User: The target is UPF0102 protein E4H42_03400 from Chromatiales.

Target sequence: MEYRRTGLVGQRAEQFAFGYLQKHGLRPIARNFHRRGGEIDLIMLDGECLTFIEVRYRASTAFGSASQTVDFHKQRKIIRTAALFVAQSRRYATHTMRFDIVAIEGSEELNVEWIKDAFRPNNSTL

Starting nanobody, numbered sequentially along the chain: QVQLQESGGGLVQPGGSLRLSCAASGTISRLYFVGWYRQAPGKERELVASIASNGLALYAESVEGRFTISRDNVKNTLYLQMNSLKPEDTAMYYCRDRFQSSWGQGTQVTVSS

Folding the sequences together gives this model.
């Protein structure tokens, strides 16, 4: 399974998600935060909550919806990368944490589903 | 949700030592997102120590070299060993899961001559 599409379509979806979240009051911290073995699409502040956001894009819903979920292996990578992010900085030390999914669907007109607190760490994801 | 219980606070003389415990009811993996914080009267809460999944620890400058954070995977417990305690270390100490917005009751550490 591809980790994240890096083409023009993926960049457009990520930019759309970023704008959407900014309109809802989130403040940008980092984009495409990369560490060995993982990447986080967007890191943003939702008030005093440090949010780590996975952006998903699908042009069609014909074969069901996986837009609301991120598979176990992807969750593990995101969680581990987030742990490295928070380990490197005292700046957000008192902020809570949350993992969100922003699912973008369509081609000509994009629809957005923002799933707050979509998953959390457990034994199987670390 | 992970439930956390702080213990080990008390009254100690300057230069003394205490070990704080943070017992977790969840899985050990969640201890990577649990840290020790403190709040002195009239001040905001601050991070004292945390430990990352790769084993690296982060400390407040004021406690570095004196405090040590550690995990016990068998007991599912996070420890804060506090040595060479100073009066300015007097505070309510908390362990907190970063996925929860609430704080526990904490454990009081008082350092006085």

Expert: All structures and binding changes discussed here come from computational predictions rather than measurements.

User: The first variant has leucine in place of the binder's Ala52 and glutamine in place of its Arg98. Ala52 grazes target Ala83 and Ala87. Arg98 hydrogen-bonds to the target backbone at Tyr92 and His95, rests against Ala93 and Met97, and pairs backbones with Met97. Is predicted binding better or worse?

Expert: Worse, by prediction, so the starting design stays. Leu52 still only grazes the helix. Gln98 keeps the hydrogen bonds and adds one to target Ala93, but no longer packs there, and binder Phe99 loses its backbone bond to target Arg120. Neither swap can be blamed alone.

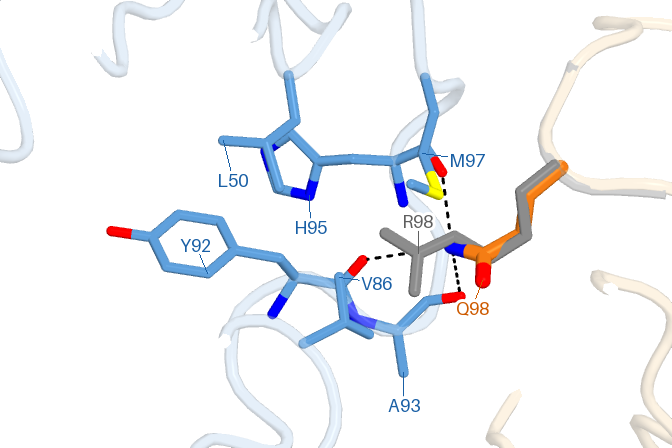
Glutamine in place of binder Arg98 near target Tyr92, Ala93, His95 and Met97, with the old side chain gray, the new orange and target residues blue. Each close-up shows one of several predicted models, with close polar atoms joined by dashes; a bond that most other predictions lack is treated as absent in the text.

User: Would aspartate in place of binder Ser29, with asparagine in place of Arg98, be expected to raise or lower binding? Ser29 bonds to the backbone of target Asn122 and touches Leu126.

Expert: Lower it sharply, most likely. Asp29 merely brushes Asn122. Asn98 keeps the Met97 contacts and bonds to Ala93, but seems too short to reach Tyr92 and His95. Either swap could contribute.

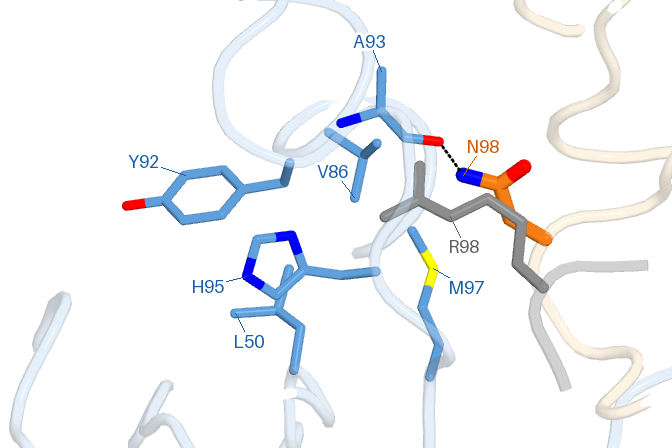
Asparagine in place of binder Arg98, with target Tyr92, Ala93, His95 and Met97.

User: Binder Arg30 lies against target Pro121 and bonds to its backbone. Could lysine in its place weaken the modelled interaction?

Expert: Yes, it likely weakens it. Lys30 only skims Pro121 and Asn122, although binder Tyr32 gains contact with target Ile79, and binder Phe33 with Val86. The lost bond may matter in this pose, but the contacts don't settle the cause.

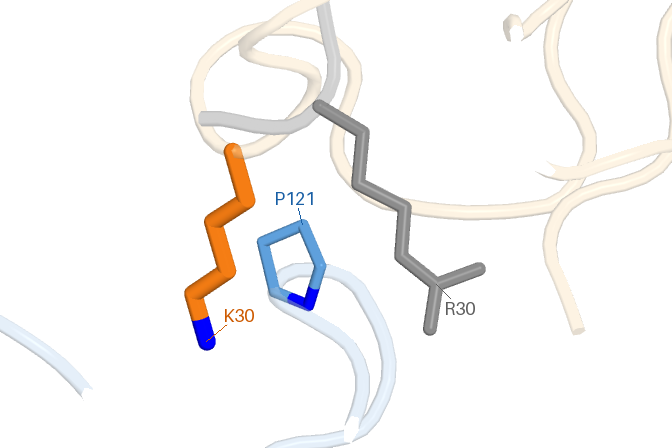
Lysine in place of binder Arg30, beside target Pro121.

User: Judge isoleucine in place of binder Ala52, which hardly reaches target Ala83 and Ala87. Does computed binding drop?

Expert: No, predicted binding climbs, and this variant becomes the incumbent. Ile52 settles against target Ala83, Val86 and Ala87. Its branched, nonpolar side chain probably fills space over this hydrophobic helix face that alanine leaves empty and the earlier leucine scarcely engages.

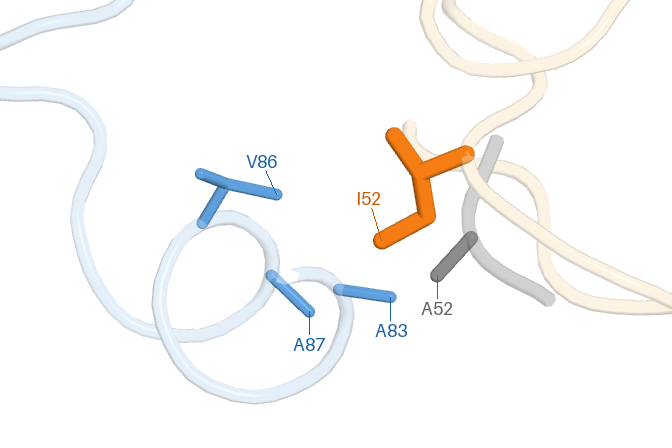
Isoleucine in place of binder Ala52, with target Ala83, Val86 and Ala87.

User: In this incumbent, binder Arg30 sits near the like-charged target Arg120, and Ser53 just brushes target Ala83. Does isoleucine in place of Arg30, with asparagine in place of Ser53, strengthen predicted binding?

Expert: No, modelled binding stays about the same, so neither is kept. Ile30 removes the charge but only skims target Pro121 to Asn123. Asn53 meets Ala83, and binder Tyr32 meets Ile79, with no net benefit.

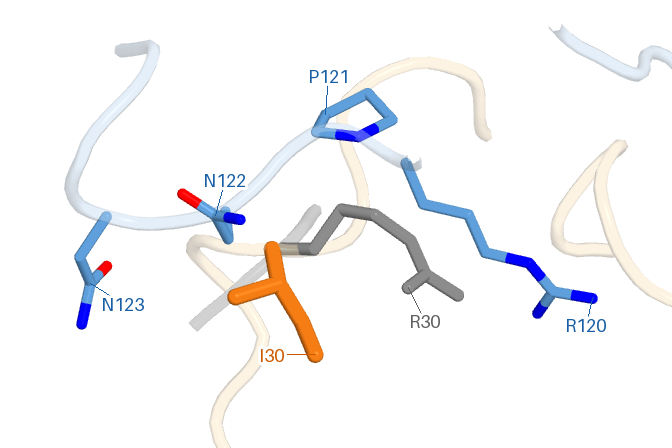
Isoleucine in place of binder Arg30, near target Arg120 to Asn123.

User: Binder Phe33 nestles among target Ile79, Ala83, Met97 and Pro121. Tell me whether the variant with tryptophan in its place is expected to bind better or worse than the incumbent.

Expert: Worse, in the predictions. Trp33 touches Ala82, Ala83 and Met97 but loses Ile79 and Pro121. Binder Ile52 also comes away from Ala83 and Val86, suggesting that the larger ring disturbs the surrounding fit.

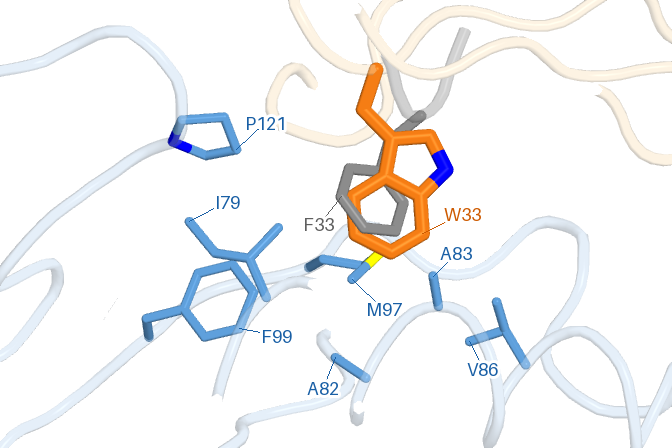
Tryptophan in place of binder Phe33, among target Ile79, Ala82, Ala83, Met97 and Pro121.

User: Binder Tyr32 leans on target Leu126. Would phenylalanine in its place be expected to raise or lower binding?

Expert: Neither; predicted binding is about unchanged, and the incumbent stays. Phe32 keeps that contact, so the hydroxyl appears dispensable. Binder Ser53 now touches Leu126 and binder Asn54 bonds to its backbone, without an evident gain.

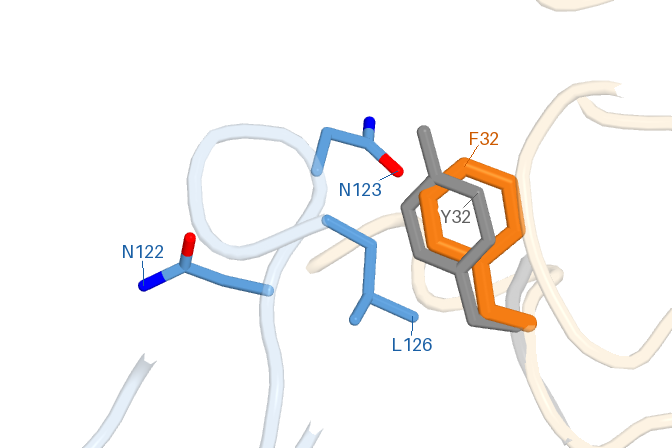
Phenylalanine in place of binder Tyr32, with target Asn122, Asn123 and Leu126.

User: Could tyrosine in place of binder Phe33, amid target Ile79, Ala83, Met97 and Pro121, weaken the modelled interaction?

Expert: Yes, it is predicted to weaken it greatly. Tyr33 bonds to the backbone of Ile79 and keeps the other contacts except Ala83. The hydroxyl probably crowds a snug, nonpolar pocket, and burying it may cost more than the bond repays.

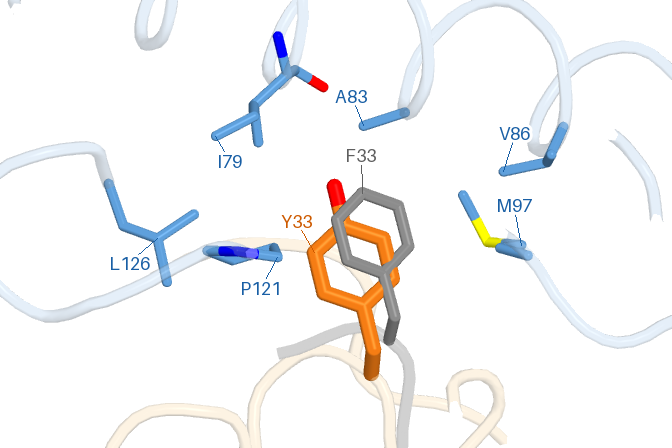
Tyrosine in place of binder Phe33, among target Ile79, Ala83, Met97 and Pro121.

User: Judge tyrosine in place of binder Leu58, with asparagine in place of Arg98. Leu58 touches target Ala87, and Arg98 holds the Tyr92 to Met97 stretch. Does predicted binding drop?

Expert: Yes, computed binding drops steeply. Tyr58 lies against target Arg90 instead, while Asn98 retains only the Met97 contacts. Binder Tyr59 loses its backbone bond to Arg90, and Ile52 loses Val86. Both variants with Asn98 fare badly, which casts suspicion on it without isolating it.

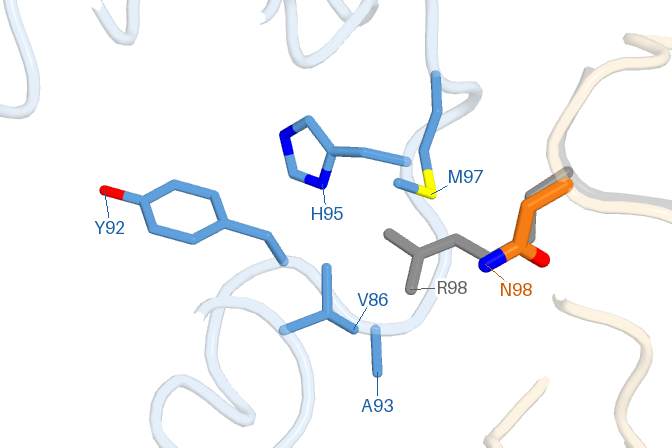
Asparagine in place of binder Arg98, near target Val86, Tyr92, Ala93, His95 and Met97.

User: Binder Ser29 now touches target Asn123. Does tyrosine in its place, with phenylalanine in place of the backbone-gripping Arg98, strengthen computed binding?

Expert: No, predicted binding gets far weaker. The model cannot place this binder reliably, so there are no new contacts to trust. A phenyl ring cannot donate arginine's hydrogen bonds, a plausible cause, though Tyr29 may contribute.

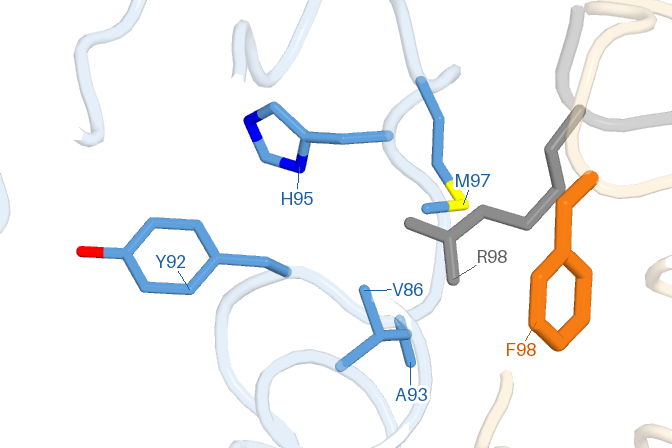
Phenylalanine in place of binder Arg98, with target Tyr92, Ala93, His95 and Met97.

User: Is glycine in place of binder Ser29, beside target Asn123, predicted to be better or worse than the incumbent?

Expert: Neither; modelled binding looks about equal, and serine stays. Gly29 makes no consistent contact with the target, suggesting that serine's touch is worth little.

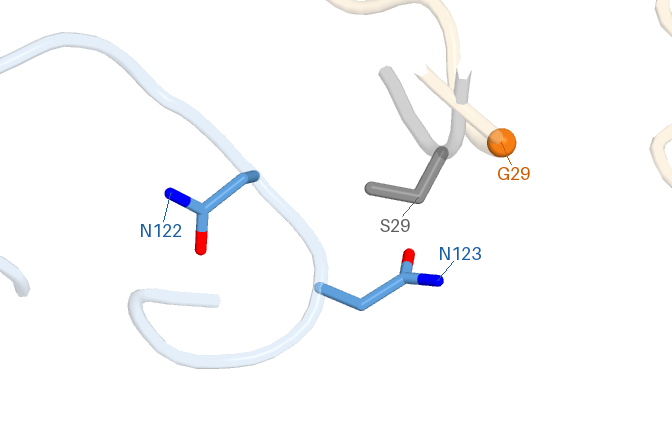
Glycine in place of binder Ser29, near target Asn122 and Asn123.

User: The binder's Phe99 lies against the target's Met97, Arg98, Phe99, Arg120 and Pro121. Would glycine in its place be expected to raise or lower binding?

Expert: Lower it greatly, most likely. Gly99 hardly reaches Met97, and the binder shifts. Its Tyr32 moves from target Leu126 to Asp117, Phe99 and Phe119, while its Tyr37 and Leu47 lose their holds on target Ala93. The ring probably anchors the pose by bridging the target's strand and neighbouring loop.

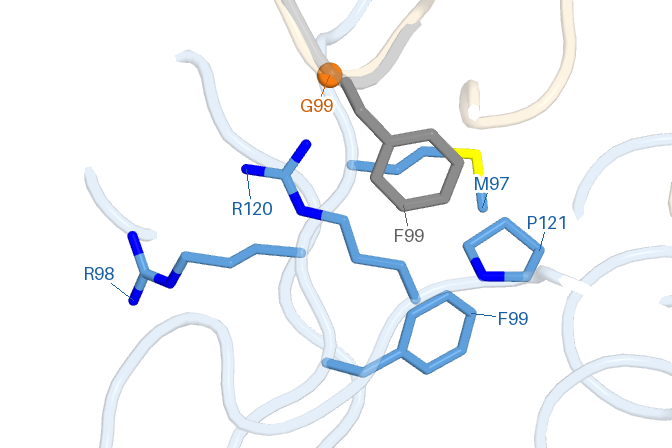
Glycine in place of binder Phe99, with target Met97, Arg98, Phe99, Arg120 and Pro121.

User: Could threonine in place of binder Ser29, which touches target Asn123, weaken the predicted interaction?

Expert: Unlikely; it should stay similar, leaving the incumbent in place. Thr29 finds no lasting contact either, so this position appears peripheral, at least for small, uncharged residues.

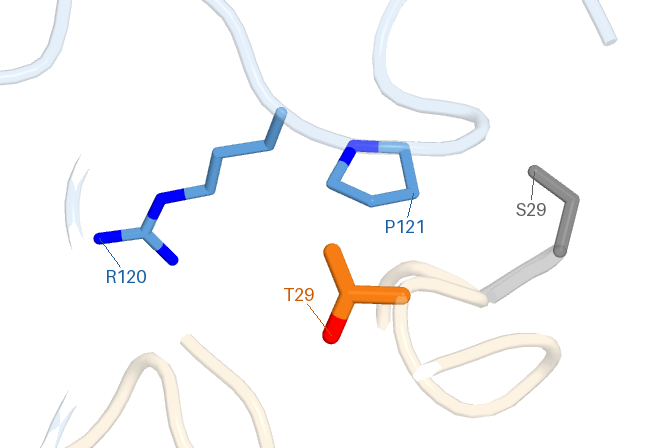
Threonine in place of binder Ser29, with the old binder laid onto the new pose and target Arg120 and Pro121 drawn.

User: Judge asparagine in place of binder Arg96, with lysine in place of Arg98. Arg96 bonds to the backbone of target Thr94, and Arg98 to that of Tyr92 and His95. Does modelled binding drop?

Expert: Yes, it is expected to drop. Lys98 bonds to Tyr92, Ala93 and His95 and keeps Met97, but Asn96 loses steady contact. The pose shifts, with binder Tyr37 sliding from target Ala93 and Thr94 to Thr96, and Leu47 from Ala93 to Thr94. The arginines may together hold this loop in register, though their shares can't be separated.

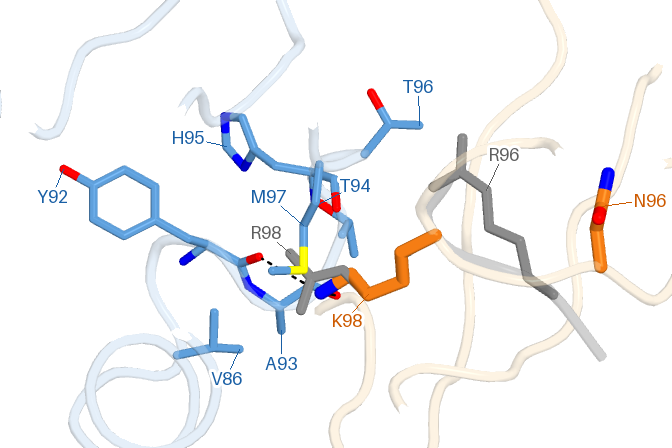
Asparagine and lysine in place of binder Arg96 and Arg98, along target Tyr92 to Met97.

User: Does isoleucine in place of binder Phe33, which touches target Ile79, Ala83, Met97 and Pro121, strengthen predicted binding?

Expert: No, modelled binding gets much weaker. Ile33 meets Ala83, Val86 and Met97 but misses Ile79 and Pro121. Binder Leu58 leaves target Ala87, and a new salt bridge from binder Glu64 to target Arg90 doesn't compensate. With tryptophan and tyrosine also losing, the pocket seems to need phenylalanine's shape as well as its nonpolar character.

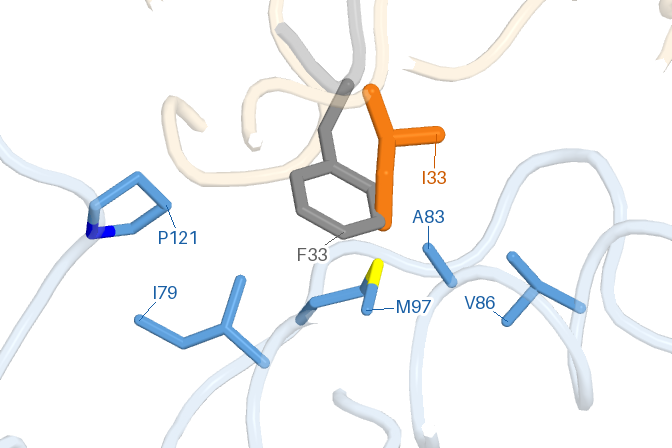
Isoleucine in place of binder Phe33, among target Ile79, Ala83, Val86, Met97 and Pro121.

User: Tell me whether tyrosine in place of binder Arg30, near the positive target Arg120, is predicted to be better or worse.

Expert: Neither; computed binding is about level, so arginine stays. Tyr30 rests on target Pro121 and Asn122. Neither that packing nor removing the like charge seems to count for much, which leaves the earlier loss with lysine poorly explained.

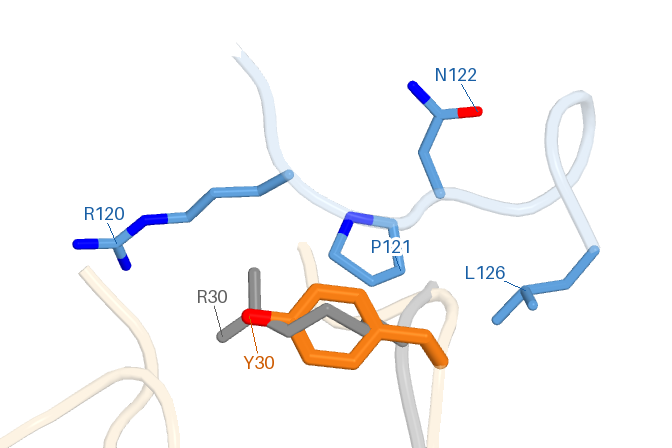
Tyrosine in place of binder Arg30, with target Arg120, Pro121 and Asn122.

User: Would tyrosine in place of binder Ser53, which grazes target Ala83, be expected to raise or lower binding?

Expert: Neither, most likely, and it isn't kept. Tyr53 lies against target Arg80 and Ala83. There appears to be room for a large side chain, but these extra contacts bring no predicted gain.

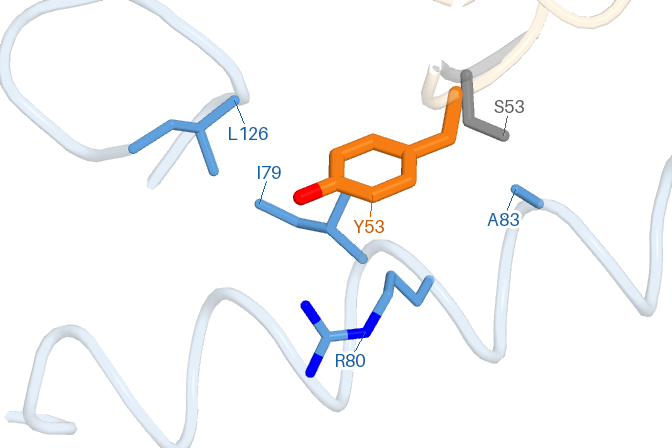
Tyrosine in place of binder Ser53, near target Arg80 and Ala83.

User: Could tyrosine in place of binder Arg30, with lysine in place of Tyr32, weaken the modelled interaction? Arg30 neighbours target Arg120, and Tyr32 rests on Leu126.

Expert: Yes, it likely weakens it. Tyr30 touches Pro121, Lys32 still reaches Leu126, and binder Leu58 gains target Arg90. Since Tyr30 alone is neutral, Lys32 is the likelier cause. A flexible, charged chain probably covers leucine less well than a ring does.

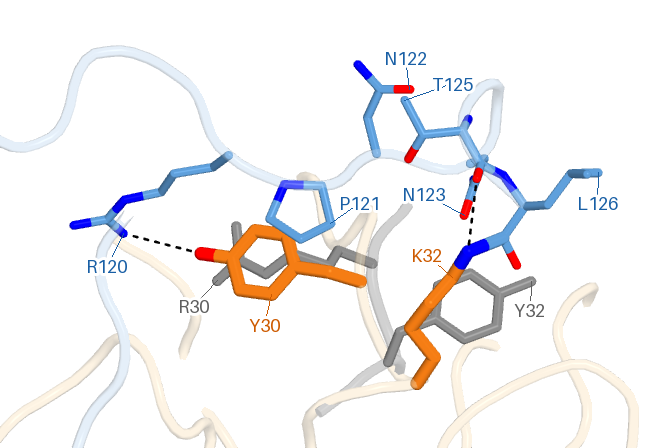
Tyrosine and lysine in place of binder Arg30 and Tyr32, near target Arg120, Pro121 and Leu126.

User: Judge phenylalanine in place of binder Tyr32, with leucine in place of Ser53. Tyr32 touches target Leu126, and Ser53 skims Ala83. Does computed binding drop?

Expert: No, predicted binding climbs, making this the incumbent. Phe32 spreads across target Pro121, Asn122, Asn123 and Leu126, while Leu53 contacts Arg80, Ala83 and Leu126. Binder Ile52 gives up Val86. The two nonpolar side chains may jointly hold the target's tail beside its helix. Phe32 alone is neutral and Leu53 is untested alone, so the gain could come from leucine or from the pairing.

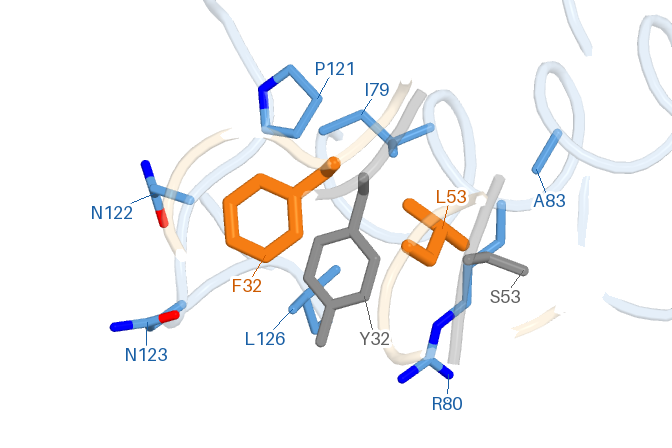
Phenylalanine and leucine in place of binder Tyr32 and Ser53, with target Arg80, Ala83, Pro121 to Asn123 and Leu126.

User: Which design is best overall?

Expert: That one, carrying Phe32, Ile52 and Leu53. It is predicted to bind far better than the start, with a confidently modelled interface.

Its sequence: QVQLQESGGGLVQPGGSLRLSCAASGTISRLFFVGWYRQAPGKERELVASIILNGLALYAESVEGRFTISRDNVKNTLYLQMNSLKPEDTAMYYCRDRFQSSWGQGTQVTVSS

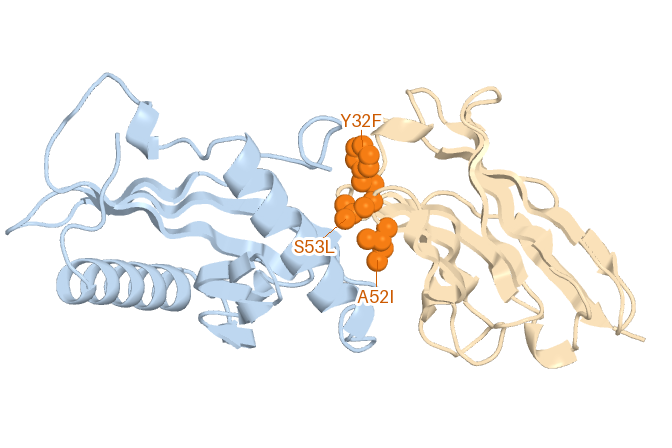
The whole final complex, with the target pale blue, the binder pale orange and side chains that differ from the start as orange spheres.

User: What does this target want from a binder?

Expert: The predictions favor two aromatic anchors. Binder Phe33 fills the pocket lined by target Ile79, Ala83, Val86, Met97 and Pro121, and binder Phe99 spans target Met97, Phe99, Arg120 and Pro121.

They also favor long hydrogen-bond donors facing the backbone of the target's Tyr92 to His95 loop. Binder Arg96 and Arg98 supply these, supported by Tyr37 and Leu47. Every variant replacing binder Arg98 does worse, though each carries a second swap.

The modelled gains come from nonpolar packing around those anchors: binder Ile52 on the helix at target Ala83, and Leu53 together with Phe32 around target Leu126. Binder position 29 tolerates small, uncharged residues, and position 30 accepts tyrosine without benefit.

The predictions argue against lysine at binder positions 30 or 32, against removing the ring at 99, and against a larger, more polar or nonaromatic residue at 33.